Researcher: The target is a CCL2-like lectin domain-containing protein from Rhizoctonia solani.

Target sequence: MIFTTDQPAEESAFQLDAGVYIIYNRVLSPTGQRLAMTFNETDEPITVTPLDPSSPNQRWVIENYEYDQQRATTLQHVKPQMNQELEAGWGESIVVLPAGDYVWGITKDGSAYTIKDGDKEISWSIHSAIQGSNVVPVQDATGEKQRWIFHQVDTALPF

Starting minibinder: VSKRERDAVRAFFEGASGNYRAIREALLELLRKYRGDPEMIAVIREGFQAAQRRYLRRLAEERR

Here is the predicted structure of the unmutated complex.
């Protein structure tokens, strides 16, 4: 039996499956804590806080964008599980707003992901790996602060 | 802020719907300029949302 080195498989248009996730930055806090994206309030920044798997405000629903019942893009919504009428959108930082077709390109880079706008000109980042830091759009996509771990949680959604 | 300024912001977003970079850069600049003015922030966000929807529609059509 002969095994050849695989040719690269064609990648799915969506590199991250839709589902429910805890999302934390690749960079740890100064005390070694994982810093997870945290929903606060409508019109407020997404912040990072120490990972707490029991905290519902650290759970995010990733949902595929489907324009006119067609899958014409690889863009996805980022919605707080606690209130899925809201989603991550544009502000001076990344803020949670009433849903309005705010969608993002989530692209795999090794074991982590970058989160970018539709034209891939900015990336979601933190300025400092400190509890309470805002998630912010930056033009630099080369650093660990622009790298996020998506840990999928149980996605058995109630009907 | 004046009615003229609000109308100018609305007109900008209506005219810029085909250029996502311009729309995004304008949003961030305007949010910074009118920080602390919730009425103007609402106008800016409403205009941006409409322009973004038009951009996403066009993007979806181009990938077909």
């Amino acid at each position: 039996m002969i095994f050849t080195t695989d040719q690269p498989a064609e990648e799915s248009a969506f590199q991250l499956d839709a589902g429910v996730y805890i999302i934390y930055n690749r960079v740890l806090s100064p005390t070694g804590q994982r810093l997870a994206m945290t929903f606060n309030e409508t019109d407020e920044p997404i912040t990072v806080t120490p990972l707490d798997p029991s905290s519902p405000n650290q759970r995010w629903v990733i949902e595929n964008y489907e324009y006119d019942q067609q899958r014409a893009t690889t863009l996805q919504h980022v919605k707080p599980q606690m209130n899925q009428e809201l989603e991550a959108g544009w502000g001076e930082s990344i803020v949670v707003l009433p849903a309005g077709d705010y969608v993002w390109g989530i692209t795999k880079d090794g074991s982590a992901y970058t989160i970018k706008d539709g034209d891939k000109e900015i990336s979601w980042s933190i300025h400092s790996a400190i509890q309470g830091s805002n998630v912010v759009p930056v033009q630099d996509a080369t650093g660990e602060k622009q790298r996020w771990i998506f840990h999928q949680v149980d996605t058995a959604l109630p009907f | 802020v004046s009615k003229r300024e609000r109308d100018a912001v609305r007109a900008f977003f209506e005219g810029a719907s085909g250029n996502y970079r311009a729309i995004r850069e304008a949003l961030l600049e305007l949010l910074r300029k009118y920080r602390g003015d919730p009425e103007m922030i609402a106008v800016i966000r409403e205009g941006f949302q409409a322009a973004q929807r038009r951009y996403l529609r066009r993007l979806a059509e181009e990938r077909r």

Modeller: All structures and binding outcomes here are computed predictions, and none has been measured.

Researcher: The first variant makes the binder mutations L27P and L56F. What do those leucines touch?

Modeller: The starting design has no reliable placement on the target, so their contacts are unknown. The pair ranks worse and is also unplaced. Proline may disrupt helix 2, but its effect cannot be separated from that of L56F in helix 3.

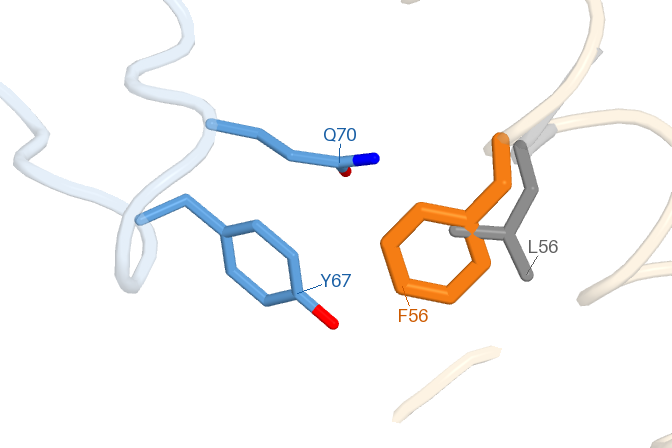
L56F near target Y67 and Q70, with the old binder laid onto the new pose (old side chain gray, new orange, target residues blue). The close-ups each come from a single predicted structure, whose polar contacts are dashed; the text counts only contacts that most of the models share.

Researcher: What about R24K in helix 2 with Y55F in helix 3?

Modeller: Neither original residue has a known partner. The pair is predicted to be neutral, and the docking stays uncertain. The start remains the reference, meaning the best design so far.

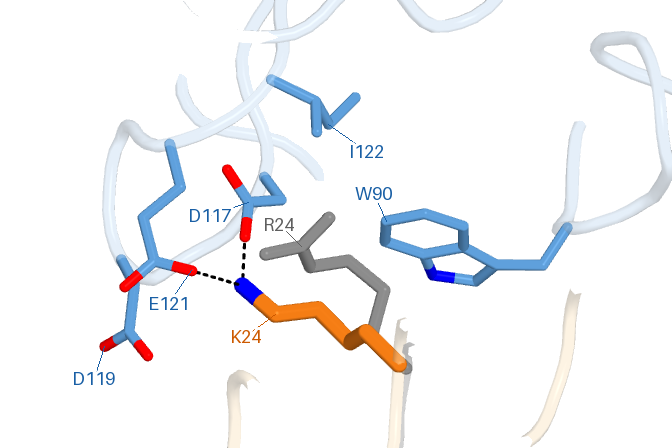
R24K near target W90, D117, D119, E121 and I122.

Researcher: And L28I with R32E, both in helix 2?

Modeller: Again, the original contacts are unknown. This variant is expected to hurt, and it offers no trustworthy pose to explain why.

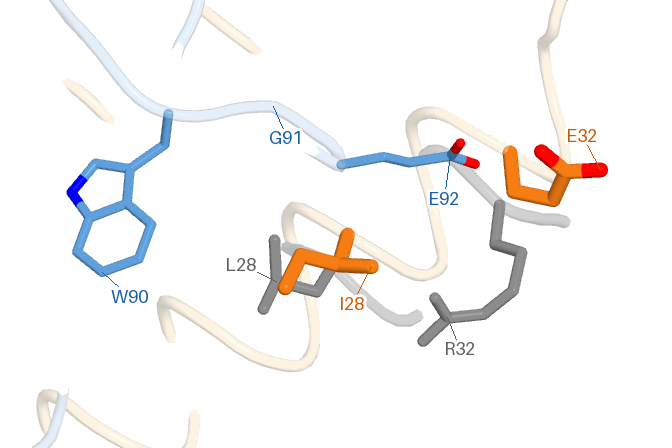
L28I and R32E near target W90, G91 and E92.

Researcher: How does Q49R in helix 3 fare?

Modeller: Binder Q49 has no assignable contact. The mutation ranks better and becomes the reference. The binder now takes a defined position, with R49 against target G100. A long, positive side chain may suit this loop, which also holds target D101.

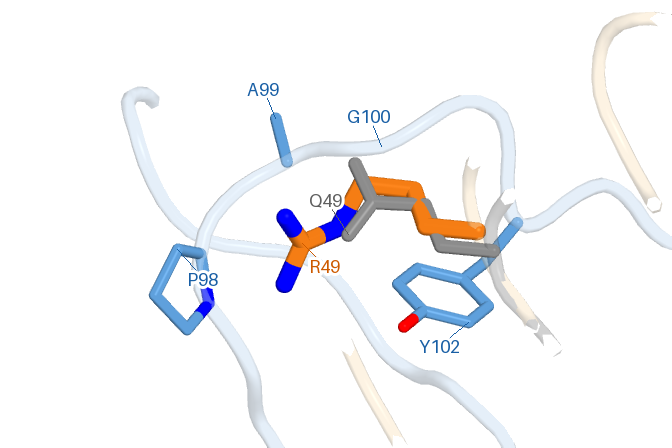
Q49R near target P98, A99, G100 and Y102.

Researcher: On that reference, what do R45K and R57L do?

Modeller: In helix 3, R45 hydrogen-bonds to the backbone of target W90 and rests on target L97, while R57 grazes target Y67. The pair is predicted to be strongly deleterious, and the pose becomes unreliable. Lysine may not reproduce arginine's reach and hydrogen bonding, though either mutation could be responsible.

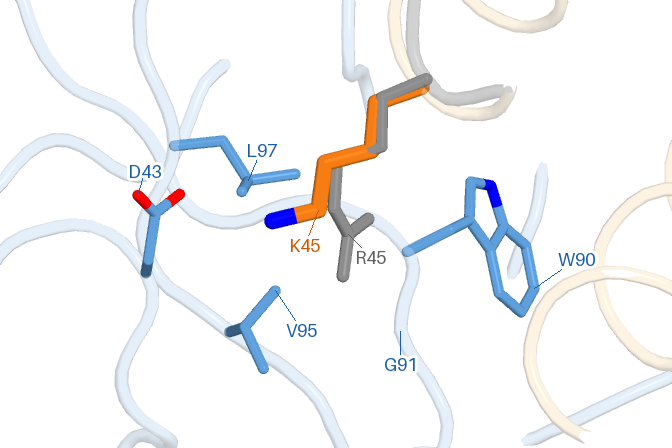
R45K, with the variant laid onto the earlier pose, near target D43, W90, G91, V95 and L97.

Researcher: And R57E with R63Q?

Modeller: Binder R57 has that light contact with target Y67, and R63, near the end of helix 3, lies against target A72 and hydrogen-bonds to its backbone. The variant is computed to be unfavorable, with no dependable docking. Losing positive charge may matter against this acidic target.

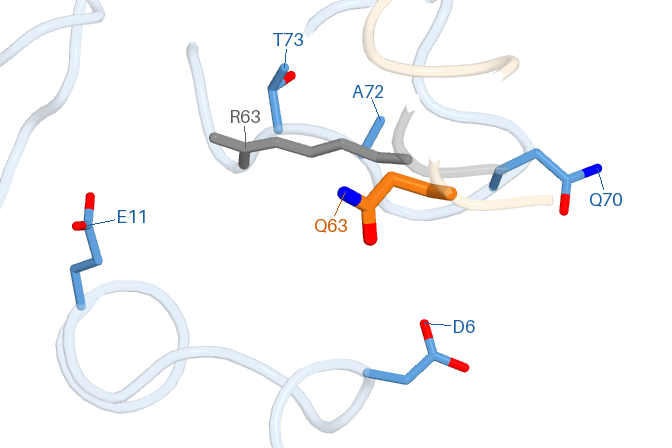
R63Q near target D6, E11, Q70, A72 and T73.

Researcher: What happens with L31R and L56F?

Modeller: In helix 2, L31 touches target G91, while L56 sits against target Y65 and V103. The variant ranks far better, and both mutations are carried forward.

The pose shifts. Binder R31 forms a salt bridge with target D43 and leans on target L97. Binder F56 nestles among target Y65, Y67, T73 and L75, with a backbone hydrogen bond to Y67. Binder Y20, L27 and L28 gain contact with target G118, Y102 and W90, respectively. The hydrogen bonds from binder Y20 and R45 to target W90 disappear, as does the salt bridge from binder R35 to target E92.

A charge pair and a larger ring among tyrosines plausibly anchor both helices, but neither mutation can take sole credit. L56F also appears in the unfavorable pair with L27P, so its context seems to matter.

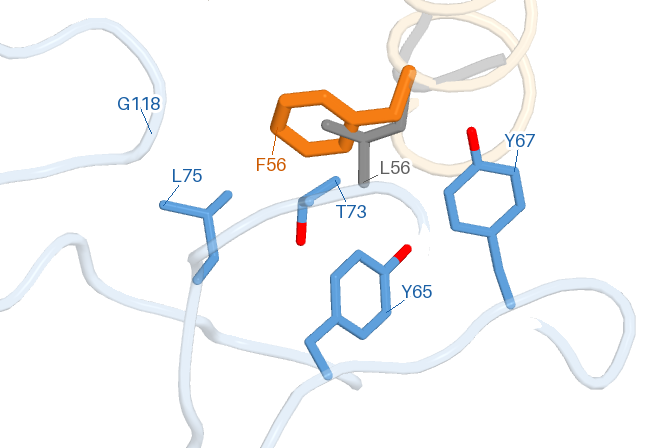
L56F, with the old binder laid onto the new pose, near target Y65, Y67, T73, L75 and G118.

Researcher: What does R32E do by itself?

Modeller: Binder R32 only brushes target E92. The mutation is expected to hurt badly. E32 finds no stable partner, binder R24 loses its salt bridge to target D117, and F56 loses its hold on target Y67, although binder Y55 gains a hydrogen bond to target D119. Repulsion from target E92 may push the binder out of alignment.

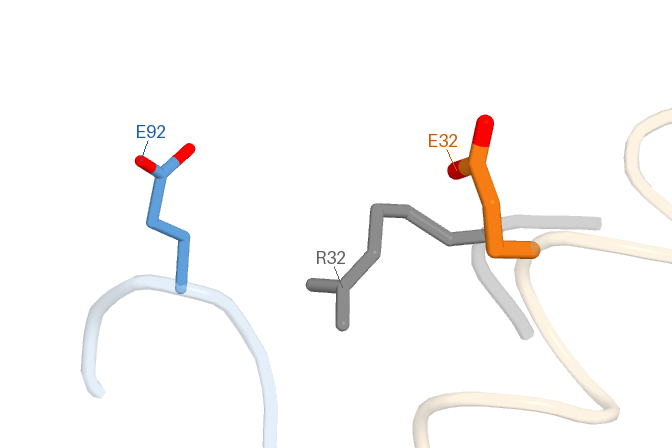
R32E near target E92.

Researcher: How about R45L with F56Y?

Modeller: Binder R45 now rests on target G100, and F56 occupies the patch around target Y65 and Y67. The pair ranks far worse and cannot be placed reliably. The added hydroxyl may fit that patch poorly, or losing the arginine may be enough.

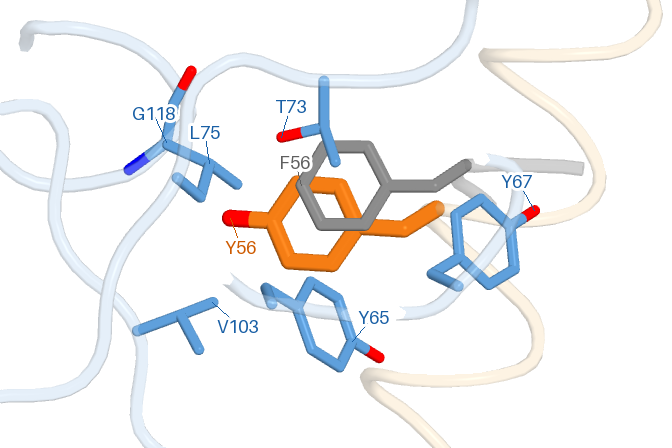
F56Y near target Y65, Y67, T73, L75, V103 and G118.

Researcher: And R31V with Y55L?

Modeller: Binder R31 pairs with target D43 and touches target L97, while Y55 just reaches target D119. The variant is computed to be highly unfavorable, leaving no credible pose. Valine cannot form the salt bridge, a likely cause, though Y55L may contribute.

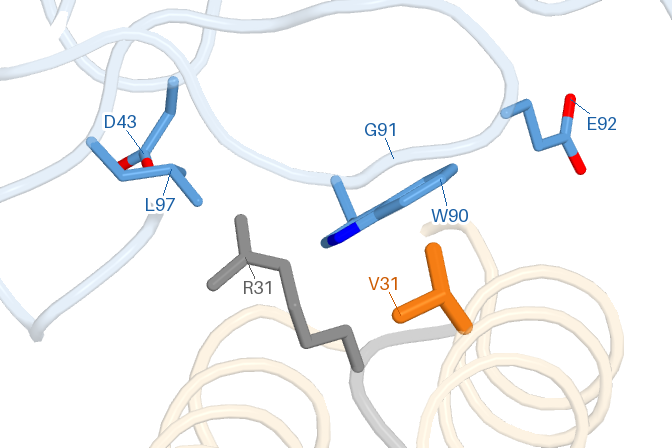
R31V near target D43, W90, G91, E92 and L97.

Researcher: What is predicted for L27H?

Modeller: Binder L27 lies against target W90 and Y102. The mutation is predicted to be strongly deleterious, and the docking becomes uncertain. Since it comes alone, it suggests that these aromatic residues prefer a nonpolar, leucine-shaped neighbor to a polar ring.

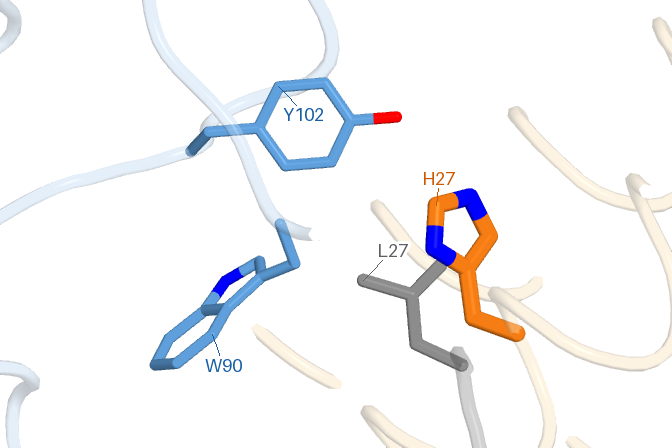
L27H near target W90 and Y102.

Researcher: And K33R in helix 2?

Modeller: Binder K33 has no lasting contact with the target. The variant ranks about the same and is not kept. R33 also stays clear of the interface and preserves the charge, which probably explains the indifference.

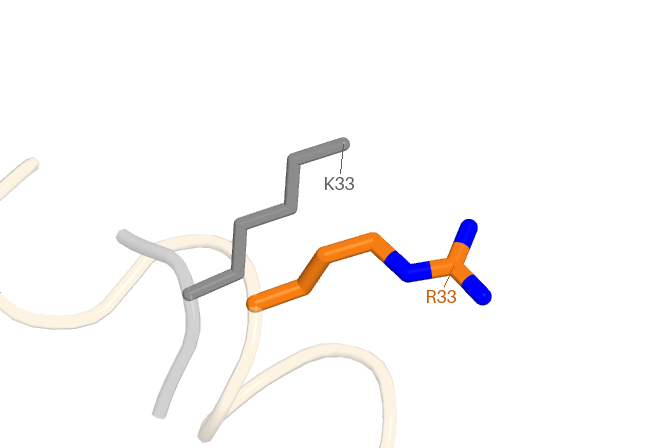
K33R, with no target residue close enough to be drawn.

Researcher: What if L27H is combined with R57E?

Modeller: Binder L27 touches target W90 and Y102, and in this reference R57 forms a salt bridge with target D68. The pair ranks far worse, with no settled pose. R57E would put like charges together, but L27H is already very unfavorable alone, so any added cost is unclear.

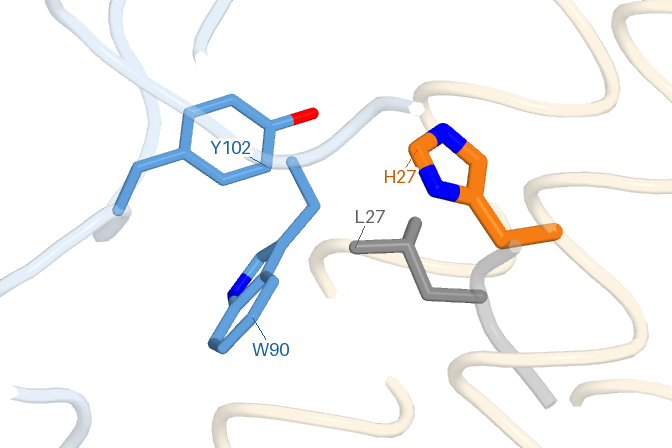
L27H beside target W90 and Y102.

Researcher: How do R21Y and R24M fare together?

Modeller: Both helix 2 arginines form salt bridges with target E121, and R24 also pairs with target D117 and lies on target W90. The variant is expected to hurt greatly, and its placement is unreliable. Neutral side chains presumably leave this acidic loop without partners, though each mutation's share is unknown.

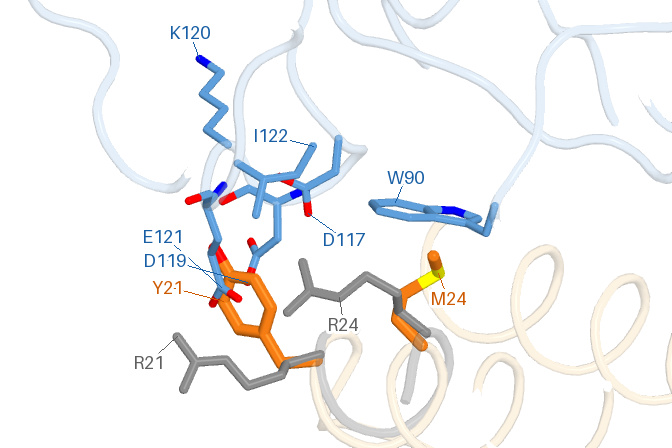
R21Y and R24M, with the variant laid onto the earlier pose, near target W90, D117, D119, K120, E121 and I122.

Researcher: What about R45M alone?

Modeller: Binder R45 touches target G100. The mutation is computed to be strongly unfavorable. M45 keeps that contact and adds target Y102, while binder R31 and Y55 gain hydrogen bonds to the target's W90 backbone and D119. However, binder R31, R49 and R57 lose their salt bridges to target D43, D101 and D68, respectively.

Arginine here may support the alignment those charge pairs need. The lysine and leucine variants fit that reading, although each carries another mutation.

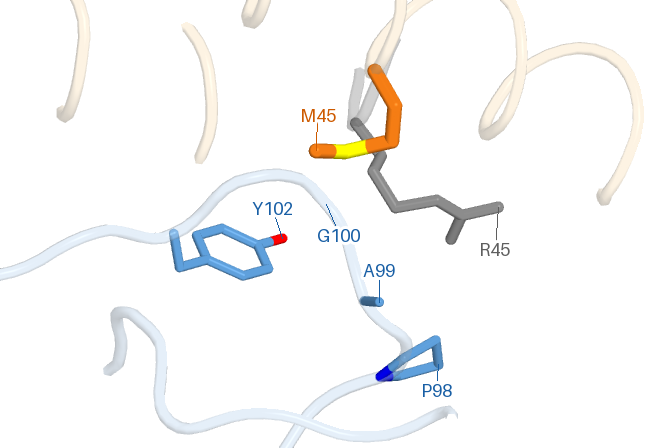
R45M near target P98, A99, G100 and Y102.

Researcher: And A26L in helix 2 with I41Q in helix 3?

Modeller: Neither original residue touches the target consistently. The pair is predicted to be beneficial and becomes the reference. L26 and Q41 make no persistent contact either, but binder R31 gains a hydrogen bond to the backbone of target W90, and Y55 gains one to target D119. Those bonds also appear with R45M, so they cannot fully explain the gain. An indirect effect on how the helices sit is possible, from either mutation.

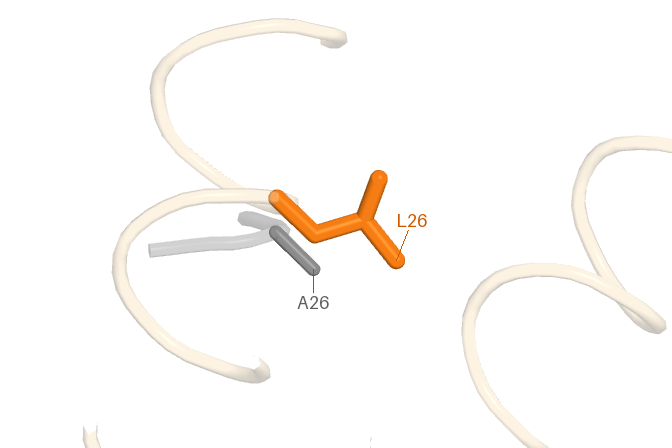
A26L, with no target residue close enough to be drawn.

Researcher: What do L27M and R31Y do?

Modeller: Binder L27 contacts target W90 and Y102, while R31 engages target D43, L97 and the W90 backbone. The variant ranks far worse and has no convincing pose. Tyrosine lacks the charge to pair with target D43, and methionine may fit the aromatic surface less well. Either could account for the loss.

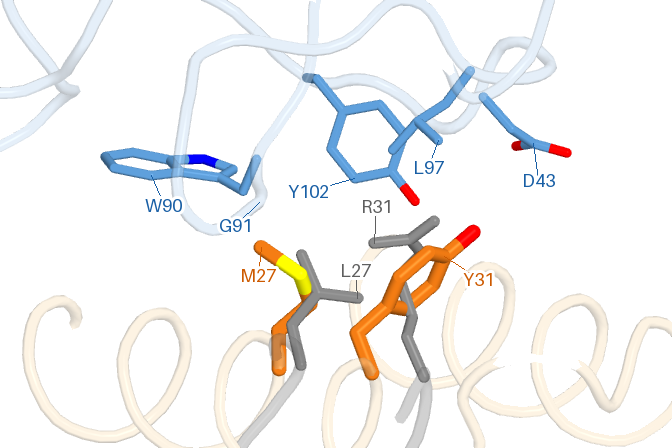
R31Y and L27M near target D43, W90, G91, L97 and Y102.

Researcher: And R32K?

Modeller: Binder R32 still only skims target E92. The mutation is predicted to be neutral, so the reference stands. K32 has no regular partner. Set beside R32E, this suggests that the charge here matters more than a specific contact.

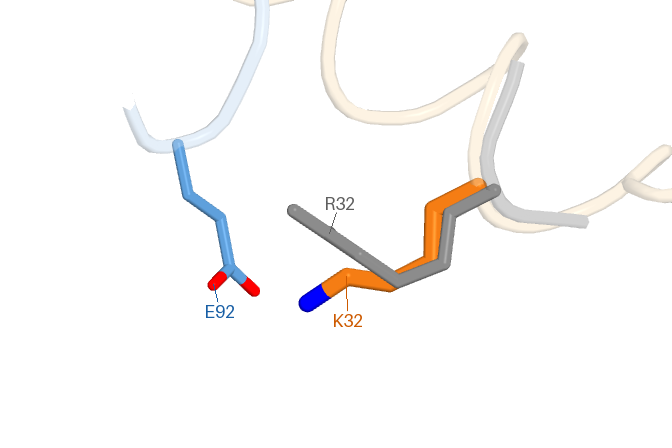
R32K near target E92.

Researcher: Which design is best overall?

Modeller: The one carrying A26L, L31R, I41Q, Q49R and L56F. It ranks far better than the start, and its interface is predicted with confidence.

Final sequence: VSKRERDAVRAFFEGASGNYRAIRELLLELRRKYRGDPEMQAVIREGFRAAQRRYFRRLAEERR

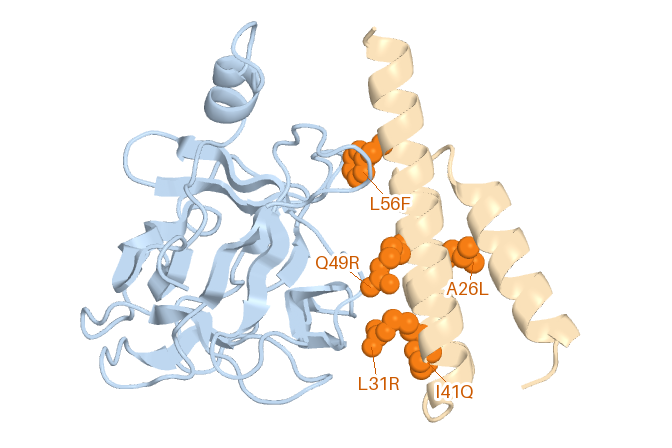
The whole final complex, with the target pale blue, the binder pale orange and side chains that differ from the start as orange spheres.

Researcher: What does this target want from a binder?

Modeller: The predictions favor nonpolar side chains on the target's aromatic residues, surrounded by arginines facing its acidic loops. Leucines at binder 27 and 28 cover target W90, L27 and F48 meet target Y102, and phenylalanine at 56 sits among target Y65, Y67, L75 and G118. Binder Y20 and Y55 engage the loop around target D119, while Q52 and R53 hydrogen-bond to the backbones of target D101 and Y67. Several of these roles rest on the modelled structure alone.

For charge pairing, the predictions favor binder R21 and R24 at target E121, R31 at target D43, R49 at target D101 and R57 at target D68. They also favor arginine at binder 45, which ends up against target P98, and accept arginine or lysine at 32.

The clearest things to avoid in the binder are histidine at 27, glutamate at 32 and methionine at 45, each predicted to be strongly deleterious alone. Paired mutations also argue, less directly, against proline at 27 and against removing the salt-bridging arginines.